A leucine on an exposed helix marks the middle of this binding site, with more nonpolar surface beside it and charged side chains around the rim. The target is a response regulator transcription factor from Arthrobacter, possibly just one domain of it, and the binder is a 63-residue minibinder.

Target sequence: MGTQGRCVVIEEDPDIRGLLCLALSRAGFNVKTESTGAAGVHAVAEDEHVELVTVDVALPDLRGSTVLHALREVSRVPILVISARAEPVDRLTALESGATAYLTKPFRLRELQDLVHTLAPAK

Starting binder: MDEERIERLAEIAFIYFGPDDSPEVREEVKKEVKSAWPSIKGKSVEELLEVISKLLEQALKSQ

Co-folded model of the target and the binder:
Amino acid sequence: MGTQGRCVVIEEDPDIRGLLCLALSRAGFNVKTESTGAAGVHAVAEDEHVELVTVDVALPDLRGSTVLHALREVSRVPILVISARAEPVDRLTALESGATAYLTKPFRLRELQDLVHTLAPAK
Amino acid sequence: MDEERIERLAEIAFIYFGPDDSPEVREEVKKEVKSAWPSIKGKSVEELLEVISKLLEQALKSQ
Repeated sequence: MGTQGRCVVIEEDPDIRGLLCLALSRAGFNVKTESTGAAGVHAVAEDEHVELVTVDVALPDLRGSTVLHALREVSRVPILVISARAEPVDRLTALESGATAYLTKPFRLRELQDLVHTLAPAK
Repeated sequence: MDEERIERLAEIAFIYFGPDDSPEVREEVKKEVKSAWPSIKGKSVEELLEVISKLLEQALKSQ
């Protein structure tokens, strides 16, 4: 039994999706993964128990800002953007589009774990 | 094919679980994964990365 709630991971790359699933499961979340923006938004809309969303903005079907706006139409939960783009403008754009926090790749697992526990504290 | 897959997964495990600069450890782990591949290749990506991260931890302790 995990001490964290449900997390939806939206990531197109199956290897990074597996990495995030492993890392967030180790952080105590019940993880559901989706490979497209549309599937991710649907999963969040359909599950009231989602407490955290992670979004890698390099999605095939939706631009990063579009998926963030769509997520905010269906949920108020914390959204962590994960991105290879490290420029300040990219971080600012994500936050302005509804992201709660921004994490650049590559990251250390401890950095991810600390951040998500701040965003979605254990109950 | 299998070689490319092993290389990709080892790279991910090294970047996210490993030290910043340890090419010997990376090569040792890749060799161990290649040896085990026939028995583990059917696992999910998450399961494969878990196995590889444990091999990486063991190799780091041996260094």

That leucine is the target's L19, which the starting binder covers with its first and third helices. All structures and outcomes here are computed predictions, and none has been confirmed by experiment. Each round alters the best design so far and is compared with it. Swaps always name binder residues, and the residues they touch belong to the target.

## Round 1

I12D and F17L alter helix 1, where I12 rests on the target's D15 and L19, and F17 on L19, L22 and L109. V45Y replaces a helix 3 valine lying against D15 and G18. Together they are predicted to impair binding severely. No reliable complex emerges. Placing an aspartate beside the target's D15 is a plausible cause, though the swaps cannot be separated.

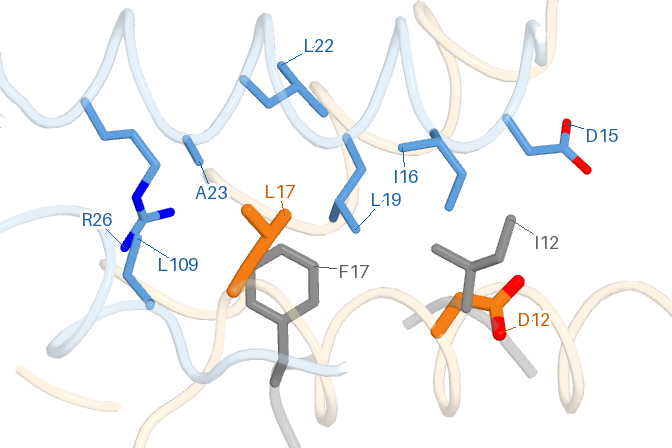
F17L and I12D near the target's D15, L19, L22 and L109, with old side chains gray, new ones orange and target residues blue. Throughout, dashed lines are the polar contacts of just the one model drawn; the discussion ignores those that don't recur across predictions.

## Round 2

R5P replaces a helix 1 arginine that forms a salt bridge with the target's D15. On helix 3, L49I and E50M change residues touching L19 and L22, respectively. The model expects binding to fall, and the binder's position becomes uncertain. Proline cannot keep the salt bridge and may disturb the helix.

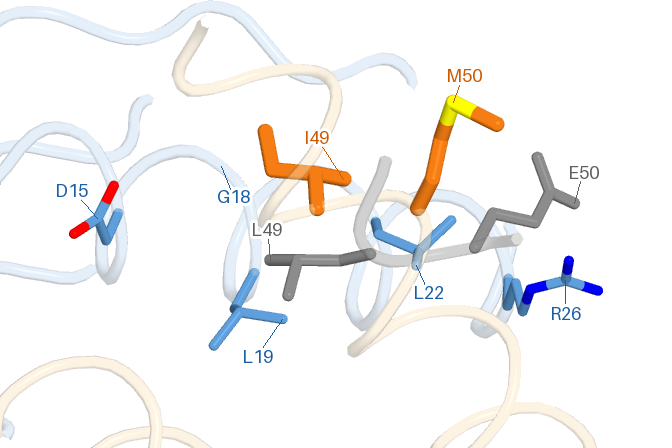
L49I and E50M with the target's D15, G18, L19, L22 and R26.

## Round 3

R5N changes the same arginine, I15Q replaces a helix 1 contact with the target's P106, and E46W replaces a helix 3 contact with C21 and L22. The predicted verdict is reduced binding. Without a trustworthy structure, the lost charge, the lost nonpolar contact and the bulky tryptophan all remain suspects.

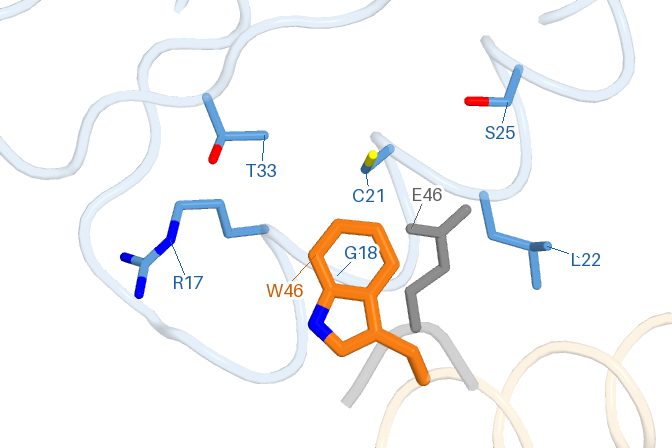
E46W beside the target's G18, C21, L22 and S25.

## Round 4

V45P, E46Q and L49F all sit on helix 3. V45 touches the target's D15 and G18, E46 touches C21 and L22, and L49 touches L19. With these in place, predicted binding is stronger, and all three carry forward.

P45 now meets the target's P14, Q46 adds G18 to its contacts, and F49 spans D15 and L19. Meanwhile, the binder's I12 leaves D15 and L19, and F17 leaves L22. Helix 3 may fit the target's helix better with a broad ring and one less negative charge, but no swap can be credited individually.

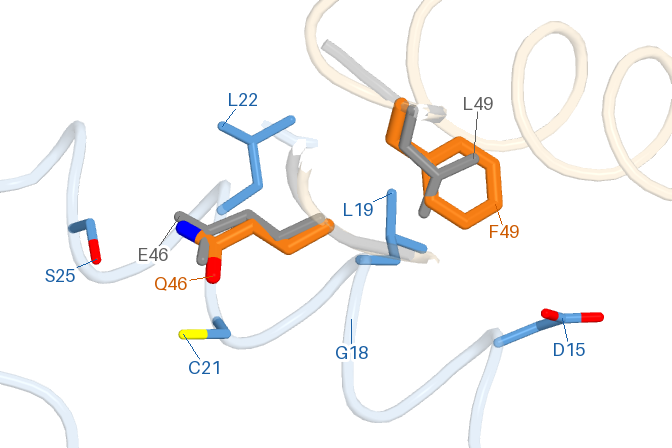
E46Q and L49F along the target's D15, G18, L19, C21 and L22.

## Round 5

F17I changes a helix 1 residue that now touches the target's L19 and L109. It is predicted to improve binding greatly, and it is kept.

I17 holds on to L19, while the binder's Y16 takes up L109. I12 regains the target's D15, and F14 gains a backbone hydrogen bond to R108, although D20 loses its salt bridge there. The more compact side chain seems to let the end of helix 1 settle against the target.

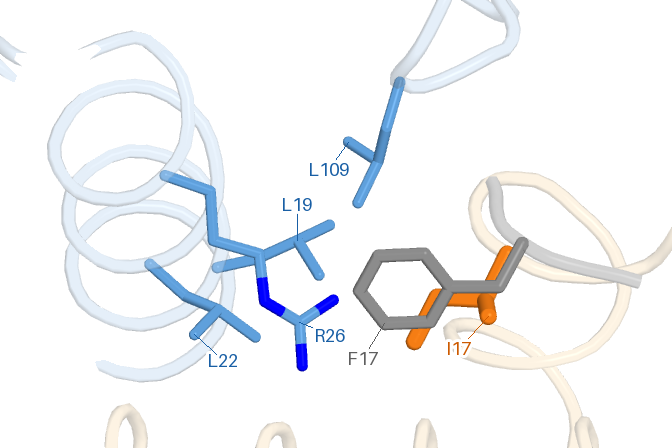
F17I with the target's L19, L22, R26 and L109.

## Round 6

P19G replaces a loop proline that grazes the target's R108. Q46E restores a charge against G18, C21 and L22, and L48A shortens a helix 3 residue with no lasting target contact. The model expects binding to fall sharply and cannot place the binder reliably. Glutamate may suit that uncharged patch poorly, or alanine may weaken the binder's own core.

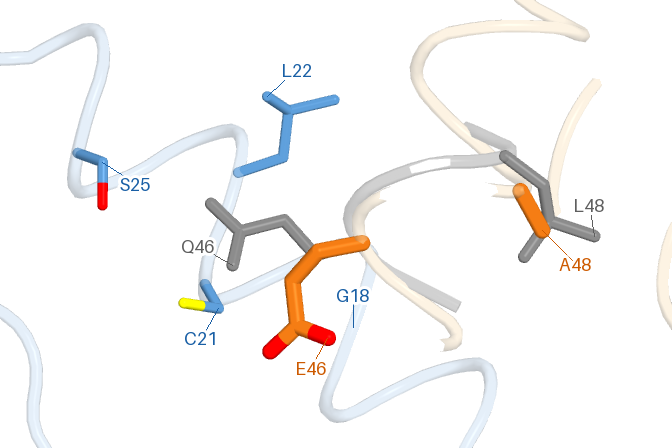
Q46E and L48A, shown with the target's G18, C21, L22 and S25.

## Round 7

F14H changes the helix 1 residue with a backbone hydrogen bond to the target's R108, I17V trims the contact with L19, and Q46F puts a ring where glutamine meets G18, C21 and L22. The predicted verdict is greatly reduced binding.

H14 has no stable contact, V17 only brushes L19 and L109, and F46 keeps C21 and L22 but misses G18. A backbone hydrogen bond to R108 shifts from the binder's D20 to P19. Both helices appear to fit more loosely.

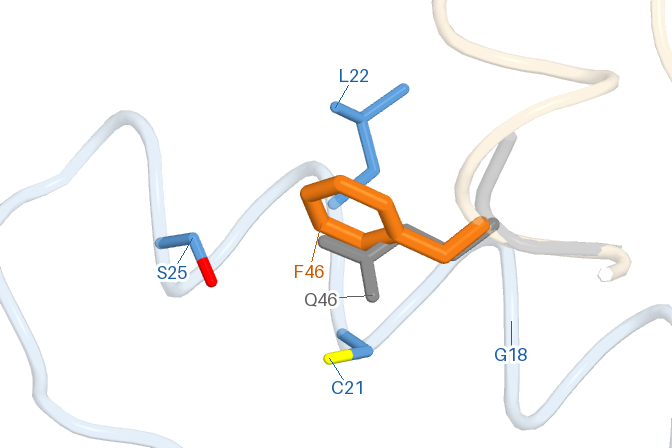
Q46F facing the target's G18, C21, L22 and S25.

## Round 8

R8I, L9F and I17V all lie on helix 1. R8 forms salt bridges with the target's D13 and D15, L9 skims D15, and I17 rests on L19. With these swaps, predicted binding is much weaker, and no dependable complex forms. Isoleucine cannot pair with the aspartates, though valine at 17 could also account for the loss.

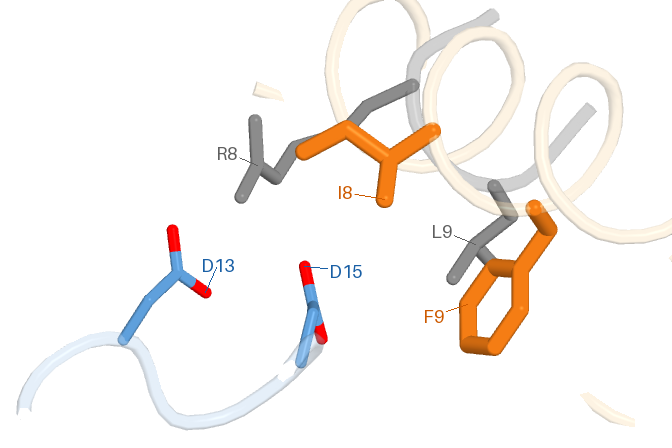
R8I and L9F, overlaid on the earlier design's pose, near the target's D13 and D15.

## Round 9

F49R replaces the helix 3 ring covering the target's D15 and L19. It is expected to impair binding severely, and the model finds no convincing arrangement. Although arginine could in principle pair with D15, this position seems to need a nonpolar cover for L19.

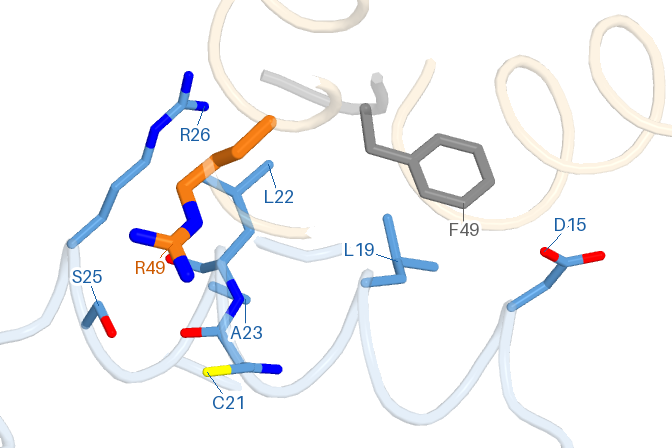
F49R, overlaid on the earlier design's pose, with the target's D15, L19 and L22.

## Round 10

L9F enlarges the residue skimming the target's D15, D20K reverses the charge of a loop residue with a backbone hydrogen bond to R108, and F49Y adds a hydroxyl to the ring over D15 and L19. The model expects binding to drop steeply and leaves the complex unresolved. Lysine might repel R108, or the hydroxyl might be awkward to bury.

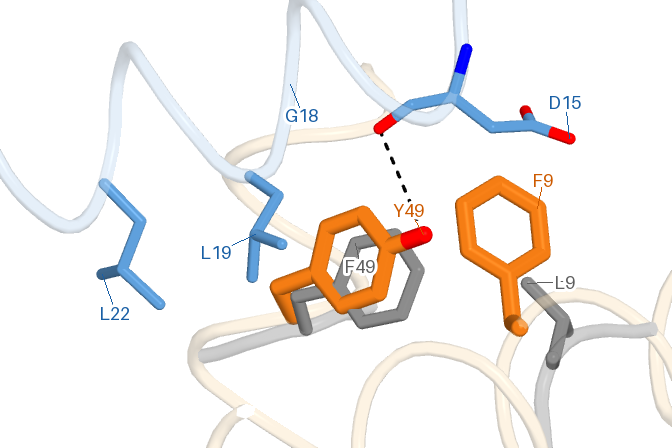
F49Y and L9F with the target's D15, G18, L19 and L22.

## Round 11

I17V, now alone, removes a single carbon from the side chain resting on the target's L19. The predicted verdict is greatly reduced binding.

V17 touches L109 instead of L19. The binder's D20 loses its backbone hydrogen bond to R108, and P45 slips off the target's D15. Valine appears too short to cover L19 properly, which may also explain much of rounds 7 and 8.

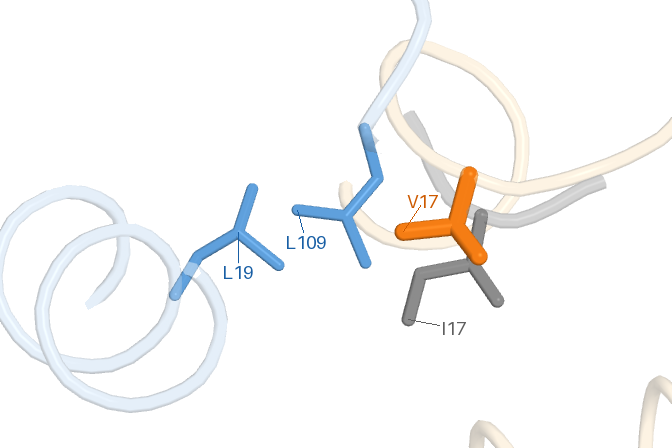
I17V beside the target's L19 and L109.

## Round 12

F14L changes the residue hydrogen-bonded through its backbone to the target's R108, and P45F enlarges the contact with P14 and D15. Y16F removes the hydroxyl from a helix 1 tyrosine that touches I16, L19, F107 and L109 and shares a backbone hydrogen bond with L109. With these in place, predicted binding is much weaker. The binder has no well-defined position, so the cause is unclear, though a ring at 45 may crowd the target's helix.

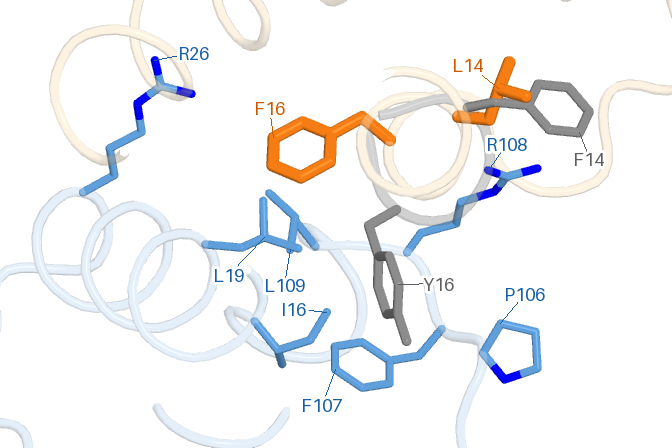
Y16F and F14L, overlaid on the earlier design's pose, with the target's I16, L19, F107, R108 and L109.

## Round 13

P19G, D20N and K43L all fall in loops. The binder's P19 grazes the target's R108, D20 has a backbone hydrogen bond to it, and K43 makes no lasting contact. The set is predicted to improve binding, and all three carry forward.

None of the new residues touches the target consistently. The binder's I17 gains L109, while its G18 loses a backbone hydrogen bond to R108 and P45 leaves the target's D15. A more flexible loop may help helix 1 settle, but the contacts do not clearly explain the gain.

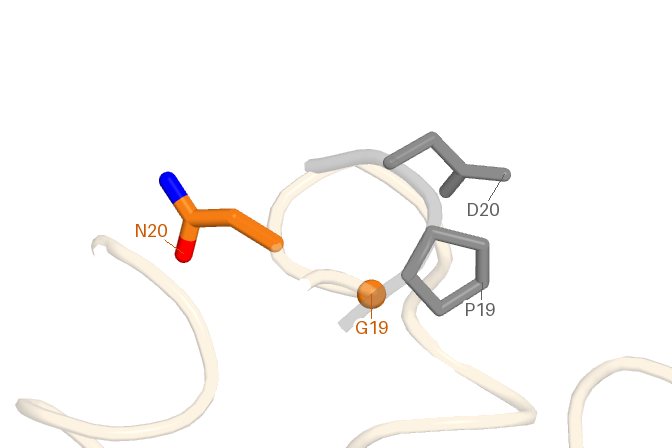
D20N and P19G, with the old binder overlaid on the new pose and no target residue close enough to draw.

## Round 14

L9M changes the residue skimming the target's D15. On helix 3, Q46I replaces the contact with G18, C21 and L22, and E50Y the contact with L22. The model expects binding to fall sharply and gives no credible complex. Branched and bulky side chains may fit poorly around L22.

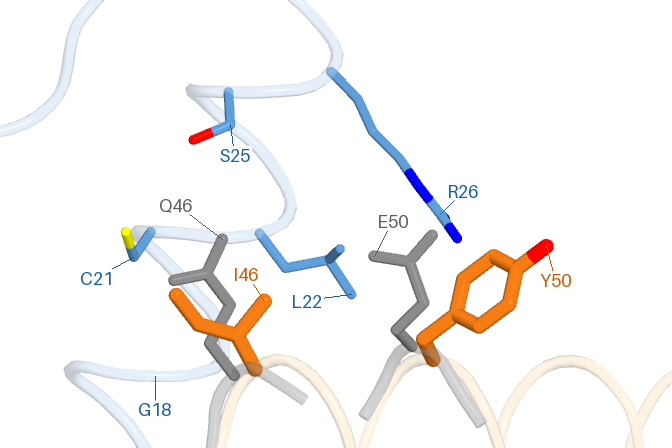
Q46I and E50Y with the target's G18, C21, L22, S25 and R26.

## Round 15

E50A shortens the helix 3 glutamate lying against the target's L22. The predicted verdict is essentially unchanged binding, and E50 stays. Alanine still touches L22, suggesting that the charge contributes little. The binder's I15 loses a backbone hydrogen bond to R108 at no apparent cost.

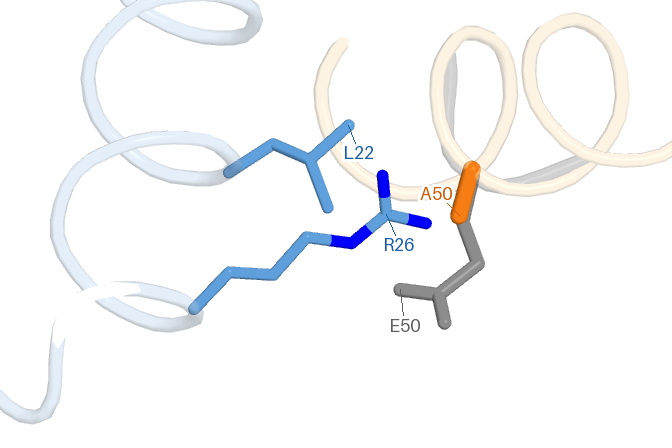
E50A next to the target's L22 and R26.

## Round 16

G42N replaces a glycine in the loop before helix 3 that has no lasting target contact. With it in place, predicted binding is weaker, so G42 stays. Asparagine makes no stable contact either. The interface offers no explanation, though the turn may depend on glycine's flexibility.

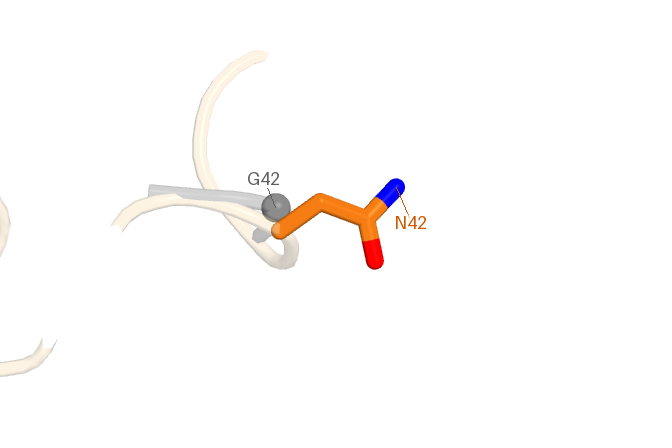
G42N, with no target residue close enough to draw.

## What the target wants

The best design overall comes from round 13 and carries F17I, P19G, D20N, K43L, V45P, E46Q and L49F. Its interface is modelled with confidence, and its predicted binding is far stronger than the starting binder's.

Final binder: MDEERIERLAEIAFIYIGGNDSPEVREEVKKEVKSAWPSIKGLSPQELFEVISKLLEQALKSQ

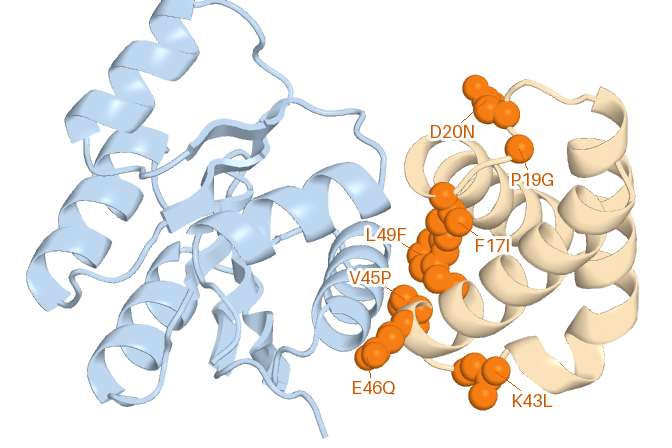
The final complex, with the target pale blue, the binder pale orange and side chains that differ from the start as orange spheres.

The predictions favor nonpolar cover for the target's L19, supplied by the binder's Y16, I17 and F49. Position 17 gives the clearest lesson: isoleucine does much better than either phenylalanine or valine. Y16 also reaches the target's P106, F107 and L109, while the binder's F14 and I15 make backbone hydrogen bonds to R108.

On helix 3, the favored combination is proline at 45 against the target's P14, neutral glutamine at 46 over G18, C21 and L22, and phenylalanine at 49. Position 50 tolerates alanine. At the rim, the binder's R5 and R8 pair with the target's D15, R8 also pairs with D13, and S53 hydrogen-bonds to R26. The arginines look worth keeping, though neither was changed alone.

The predictions argue most directly against valine at 17, arginine at 49 and asparagine at 42. Less certainly, they also disfavor an acidic residue facing the target's D15 and large or branched nonpolar residues at 46.